# Side-chain edits in a minibinder against MprA

The target is the transcriptional repressor MprA from Escherichia coli O157:H7: MDSSFTPIEQMLKFRASRHEDFPYQEILLTRLCMHMQSKLLENRNKMLKAQGINETLFMALITLESQENHSIQPSELSCALGSSRTNATRIADELEKRGWIERRESDNDRRCLHLQLTEKGHEFLREVLPPQHNCLHQLWSALSTTEKDQLEQITRKLLSRLDQMEQDGVVLEAMS

The starting design is a 63-residue minibinder: SDEEDDKLFDKLMDKHQELEQKIVELLLEEMSGLNPEKVKELKKEVKKMRDEVAEMAQKIINK

The site is mostly helical, and the first of the binder's two helices runs along it. At one end, binder D2, D6 and D10 pair with target R15 and R18, beside a hydrophobic patch of target I8, M11 and L12. In the middle, binder E20 hydrogen-bonds to target H35 and S38, while binder V24, L27, L28 and M31 gather around target L41. At the other end, L34 in the binder's loop rests on target N87 and I91.

All structures and binding effects described here are computed, not measured.

## From the hydrophobic patch to the loop

The first variant combines F9R, E20S, S32L and L34S and comes out far behind the starting design in the prediction. It has no reliable pose, so its contacts are unknown. The edits remove hydrophobic side chains facing target M11 and I91 and shorten the partner of target H35 and S38, any of which could contribute.

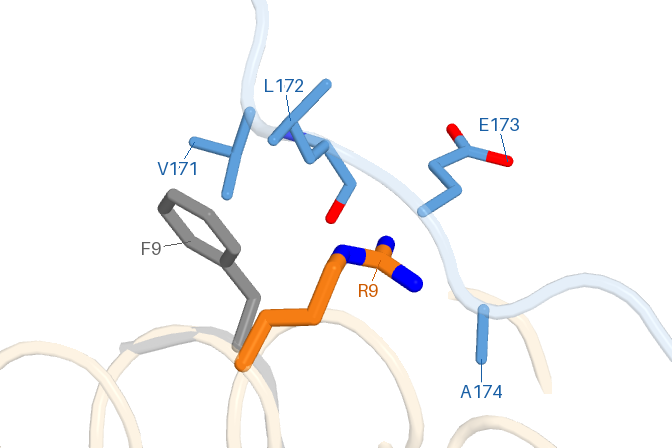
F9R near target V171, L172, E173 and A174, with the old binder laid onto the new pose, the old side chain gray, the new one orange and target residues blue. The close-ups each come from a single predicted structure, whose polar contacts are dashed; some don't hold up in repeat predictions, and the text doesn't count them.

F9V alone gives a better predicted binder and becomes the best design so far. The valine keeps the phenylalanine's contact with target M11 and also meets target R15. Binder D6 and M13 gain packing on target R15 and M11, respectively, while binder Q17 trades a hydrogen bond to target R31 for contact with target M34. The smaller side chain may let this stretch of helix settle closer.

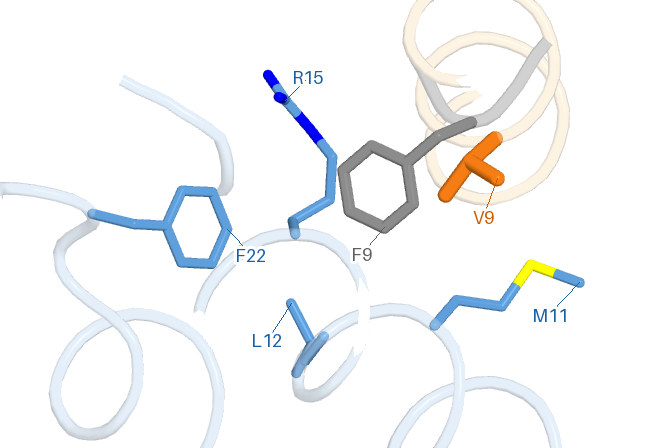
F9V beside target M11, L12, R15 and F22.

With Q17F, E20K, G33N and L34F, the design falls far behind in the prediction and cannot be placed with confidence. E20K reverses the charge of a side chain that hydrogen-bonds to target H35, while Q17F adds a ring beside target R31 and M34. Either could disturb the middle of the site, but their effects cannot be separated from those of the loop edits.

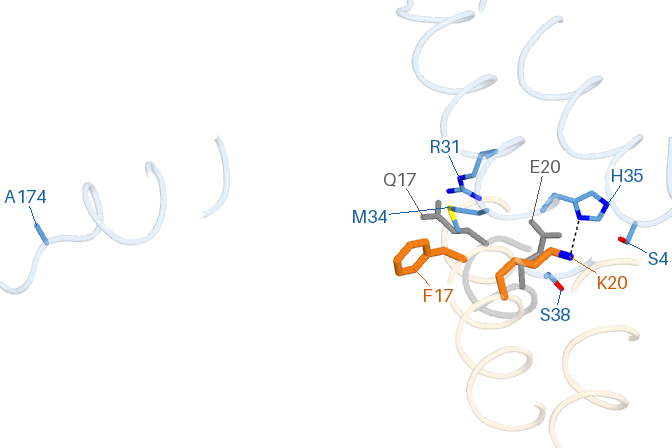
E20K and Q17F with target R31, M34, H35 and S38.

## Charged positions in and around the site

K40E leaves predicted binding about the same and is not kept. Neither lysine nor glutamate at this position in the binder's second helix holds a steady contact with the target, which probably explains why the charge reversal is tolerated.

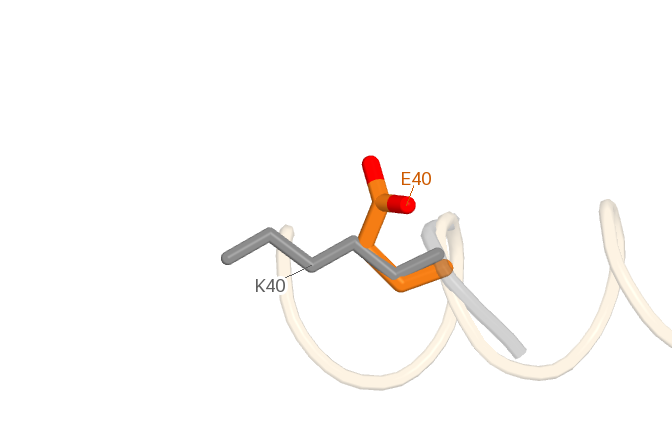
K40E, with no target residue close enough to draw.

E30M makes a poorer predicted binder. The glutamate hydrogen-bonds to target N45 and forms a salt bridge with target K49, whereas methionine only grazes target N45 and N54. This polar edge appears to reward a carboxylate and to offer a hydrophobic chain little in exchange.

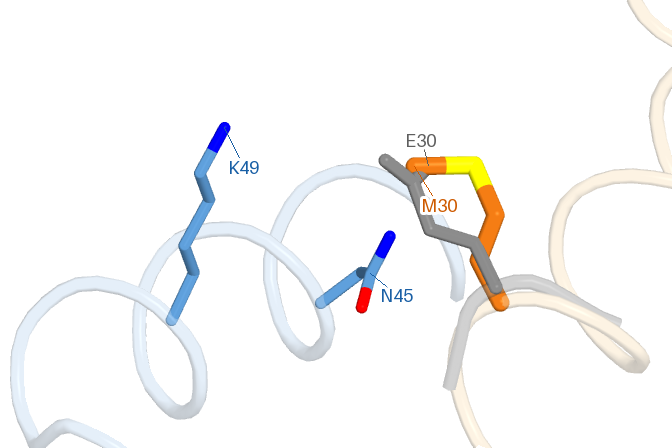
E30M beside target N45 and K49.

D6W, L27N and E30W together come out far behind in the prediction, with no dependable pose. The tryptophans replace acids that pair with target R15, R18 and K49, and asparagine replaces a leucine lying against target L41 and E42. Losing charge pairs at both ends of the helix, along with packing between them, is a plausible cause.

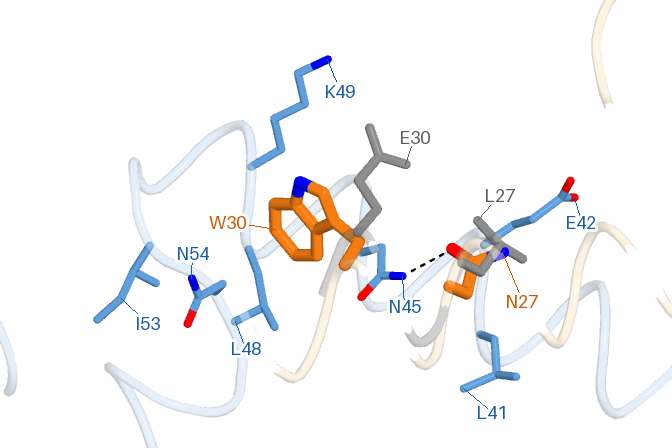
E30W and L27N with target L41, E42, N45 and K49.

The variant D2Y is a poorer predicted binder. Tyrosine still lies against target R18, but the aspartate's salt bridge and the backbone hydrogen bond are gone. Target R18 also switches its pairing from binder D6 to binder D5. Packing alone seems an inadequate substitute for an acid beside this arginine.

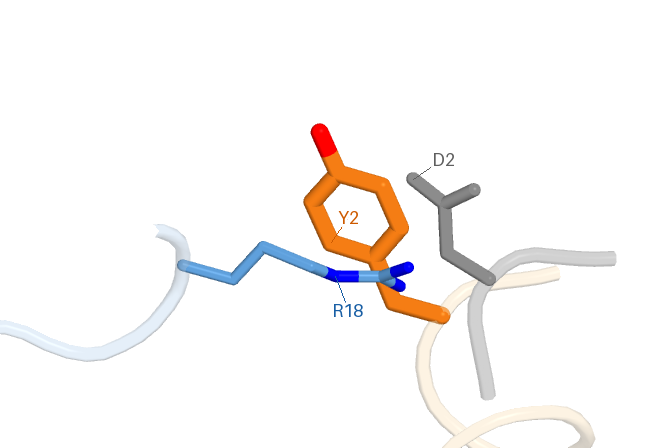
D2Y beside target R18.

## Packing along the helices and loop

Combining M13F, V24L and L34V gives a far poorer predicted binder whose position on the target is uncertain. The edits enlarge the side chains facing target M11 and L12 and target Q37, S38 and L41, and shrink the one on target N87 and I91. All remain hydrophobic, which suggests a problem of shape.

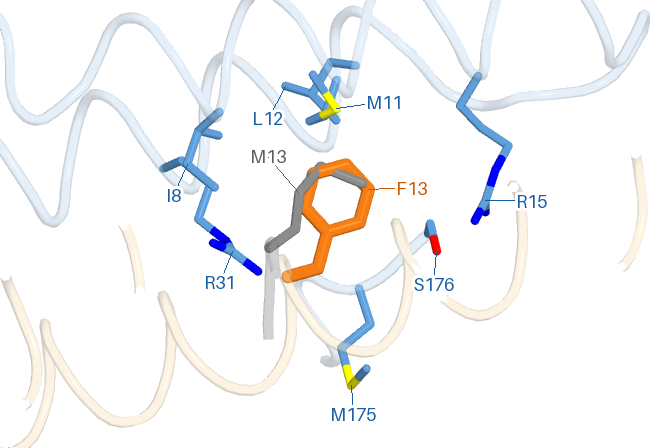
M13F among target I8, M11, L12, R15 and R31.

M13F, this time with L28I and S32H, comes out behind in the prediction. Binder F13 keeps contact with target M11 and L12 and reaches target I27 and R31, but loses the backbone hydrogen bond to the latter. Binder I28 still meets target L41, and binder H32 adds contact with target E55. Meanwhile, binder D6 and V9 stop packing against target R15. The losses may outweigh the gains, though no single edit can be blamed.

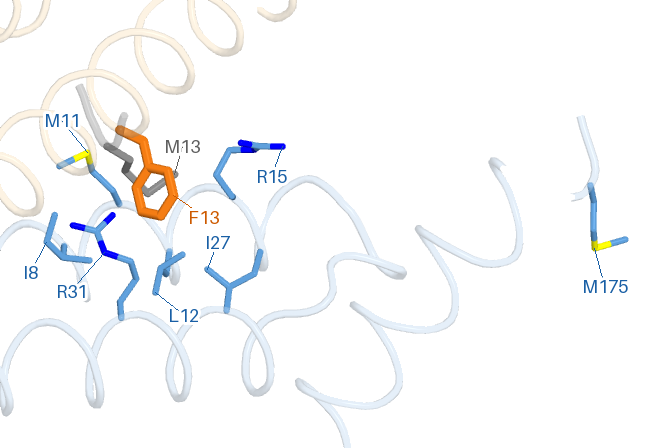
M13F with target M11, L12, I27 and R31.

The variant carrying V9F, L34F and A57I comes out slightly ahead in the prediction and becomes the best design so far. Binder F34 retains the leucine's contacts with target N87 and I91, extends to target T56 and gains a backbone hydrogen bond to target R90. Binder I57 reaches target P7, where alanine has no steady contact. The restored binder F9 touches target R15 but loses target M11. The added packing at positions 34 and 57 may offset giving up the valine, although the edits are not tested separately.

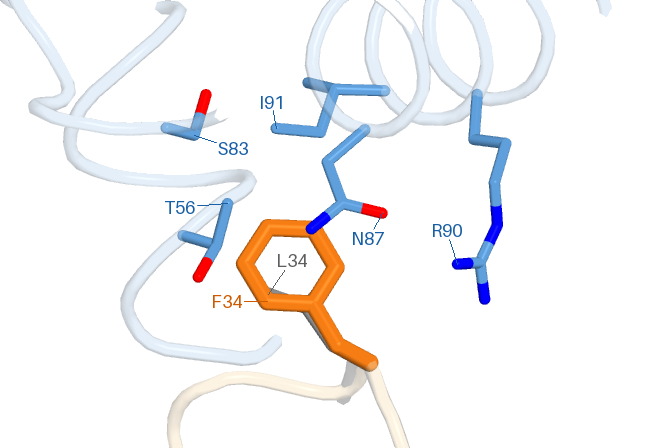
L34F beside target T56, S83, N87, R90 and I91.

## The middle of the site and its neighbors

E20T falls behind this new design in the prediction. Threonine rests on target M34 and makes neither of the glutamate's hydrogen bonds to target H35 and S38, probably because it is too short to span them. Binder D2 also loses some of its contact with target R18.

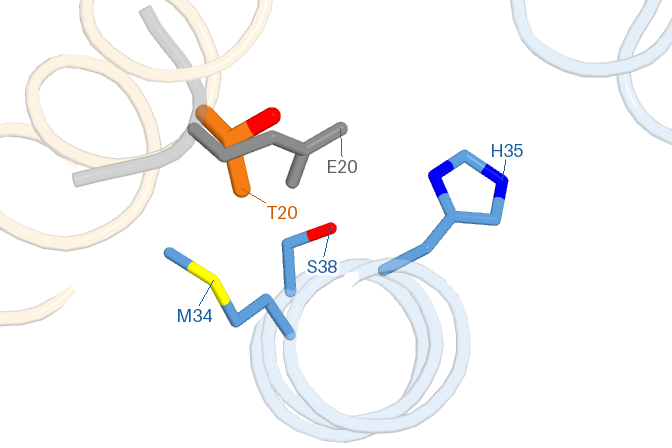
E20T with target M34, H35 and S38.

Together, D2Q, F9Y, E20N and E30S produce a far poorer predicted binder with no trustworthy pose. The variant neutralizes the acids facing target R18, H35 and K49 and adds a hydroxyl to the ring beside target R15. The combined loss of carboxylates is a likely cause, since separate edits at binder positions 2, 20 and 30 each weaken predicted binding.

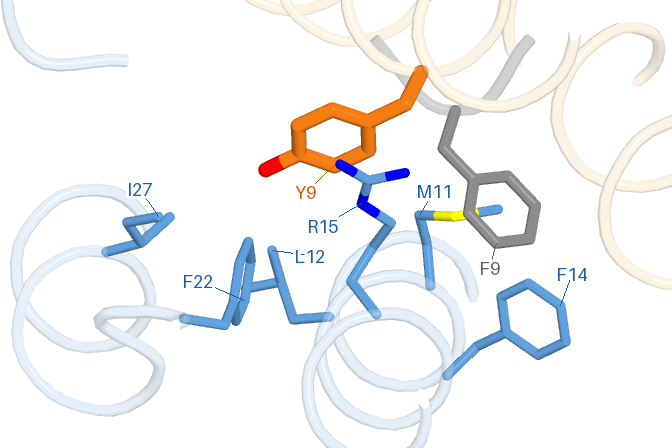
F9Y among target M11, L12, F14, R15 and F22.

On its own, V24L comes out behind in the prediction. Valine sits against target S38 and L41, yet the larger leucine only brushes them and target Q37. Binder E20 loses its hydrogen bond to target S38, and binder L28 loses contact with target L41. The longer side chain may hold the helices apart where valine lets them meet.

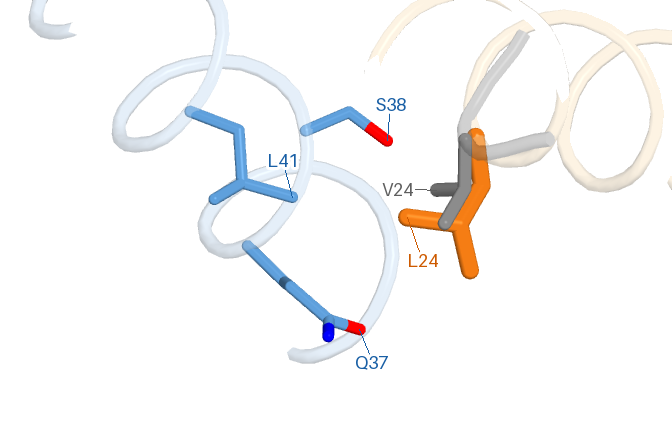
V24L beside target Q37, S38 and L41.

M13F alone is about level with the best design so far in the prediction and is not kept. The ring retains the methionine's packing partners and adds target M11 and I27. However, the backbone hydrogen bond to target R31 disappears, as do polar contacts from binder D2 and D6 to target R18 and H19. These changes appear to cancel.

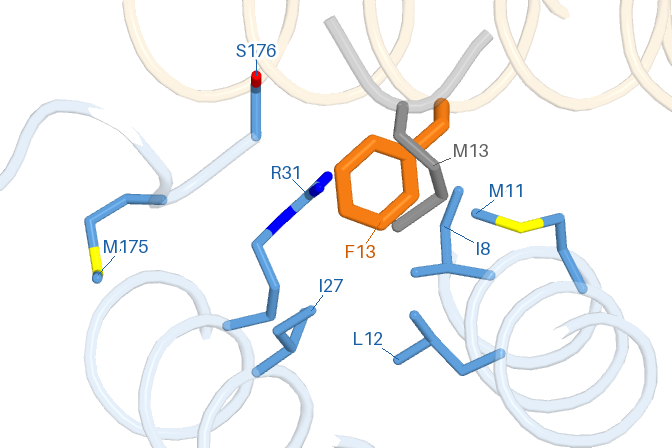
M13F among target I8, M11, L12, I27 and R31.

K11E, Q17A, K40E and D51K yield a slightly better predicted binder, and all are carried forward. Binder Q17 lies against target M34, whereas alanine only skims target R31 and M34. The other edited positions have no lasting target contact before or after. The contacts do not explain this small gain.

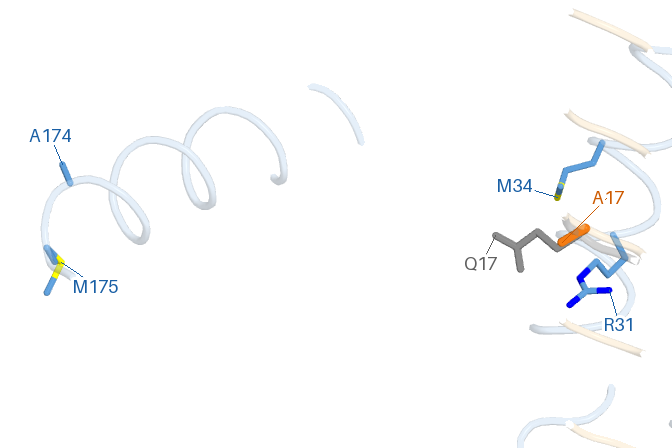
Q17A near target R31, M34, A174 and M175.

## The faces of both binder helices

The combination of F9W, V24L, L27N and I60Y comes out behind in the prediction, and the pose shifts. Binder W9 exchanges target L12 for target F22, while binder Y60 leaves target M11 to touch target F14 and hydrogen-bond to target R15. Binder L24 scarcely reaches target L41, and binder N27 trades contact with target E42 for a backbone hydrogen bond to target N45. Binder D2 and D6 lose their salt bridges to target R18, suggesting that the new contacts come at the expense of established ones.

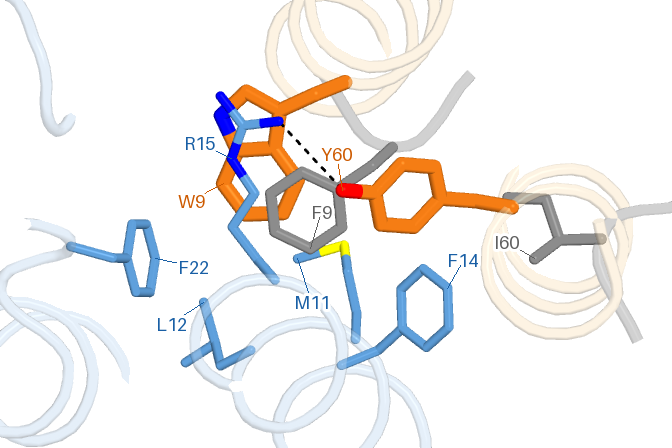
F9W and I60Y with target M11, L12, F14, R15 and F22.

A variant with D6Q, L27Y, L28Y and I57F is a far poorer predicted binder, and no clear placement emerges. It removes an acid that pairs with target R15 and R18 and puts aromatic rings where aliphatic chains meet target L41 and P7. Lost charge pairing and crowding could both contribute.

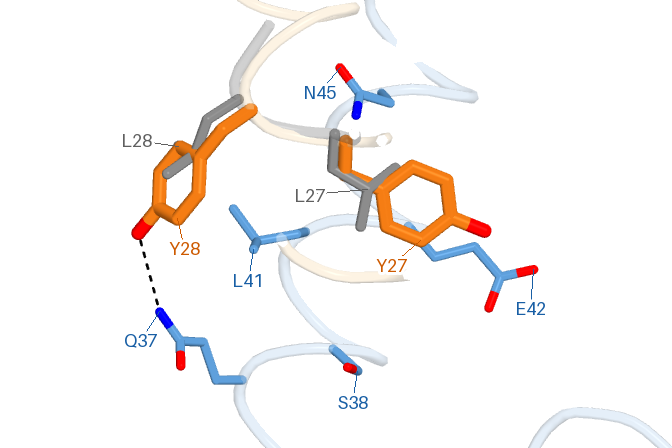
L27Y and L28Y beside target Q37, S38, L41, E42 and N45.

D2Q, M31Y and I57Q put the design far behind in the prediction. Binder Q2 touches target R18 without a salt bridge. Binder Y31 gains a hydrogen bond to target E55 but gives up the methionine's packing against target R44 and N45 and its backbone bond to target T56. Binder Q57 makes only glancing contact with target P7. The penalty may therefore be spread over several parts of the interface.

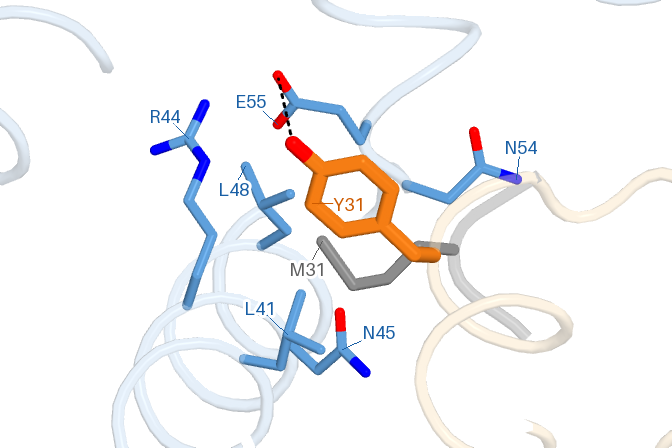
M31Y among target L41, R44, N45 and E55.

With Q21K, M56L and Q58E, predicted binding is essentially unchanged, and the edits are not kept. None of these binder positions engages the target steadily with either side chain, which fits the outcome despite some shifts in contacts elsewhere.

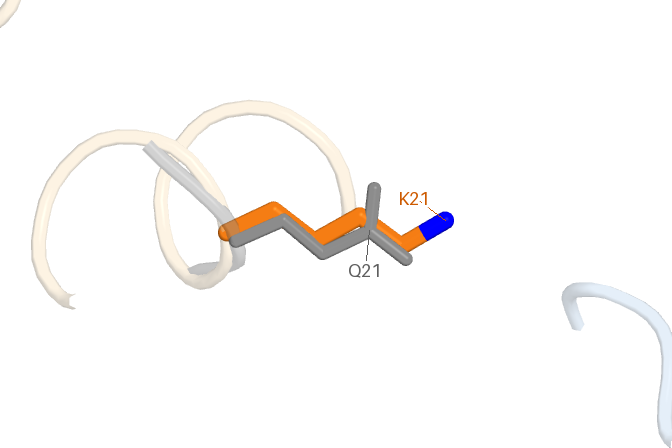
Q21K, with no target residue near enough to draw.

## The interface as a whole

The best design overall carries K11E, Q17A, L34F, K40E, D51K and A57I, with position 9 back at its original phenylalanine: SDEEDDKLFDELMDKHAELEQKIVELLLEEMSGFNPEKVEELKKEVKKMRKEVAEMIQKIINK

It is a far better predicted binder than the starting design, and its interface is modelled with moderate confidence.

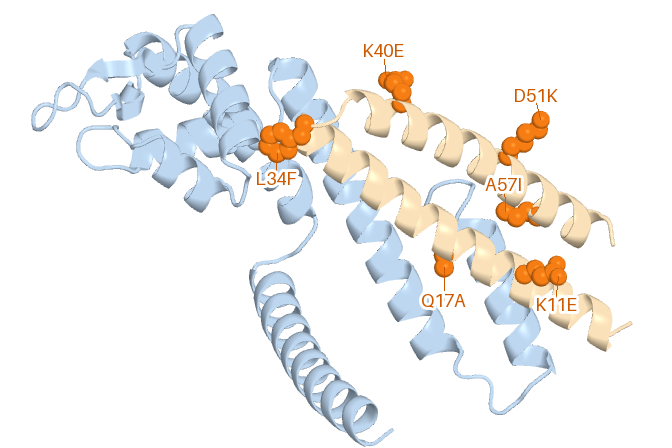
The whole final complex, with the target pale blue, the binder pale orange and side chains that differ from the start as orange spheres.

The predictions favor a binder helix with acids at both ends and in the middle. Binder D2, D6 and D10 pair with the target's R15 and R18 patch, binder E20 reaches target H35 and S38, and binder E30 meets target N45 and K49. Single edits support the acids at positions 2, 20 and 30. The case for binder D6 rests on combined edits, and that for D10 on contacts alone.

Between these acids, the predictions favor hydrophobic side chains of fitting size: compact valine at binder position 24, with binder L27, L28 and M31 around target L41. Facing the target's hydrophobic patch, binder position 13 accepts methionine or phenylalanine, and position 9 accepts valine or phenylalanine, with valine ahead in the only direct comparison. Binder F34 and I57 extend the packing to target T56 and P7, though their predicted benefit is slight and seen only in combination. The predictions argue against replacing the paired acids, enlarging binder position 24, or introducing several bulky rings along the contact face at once.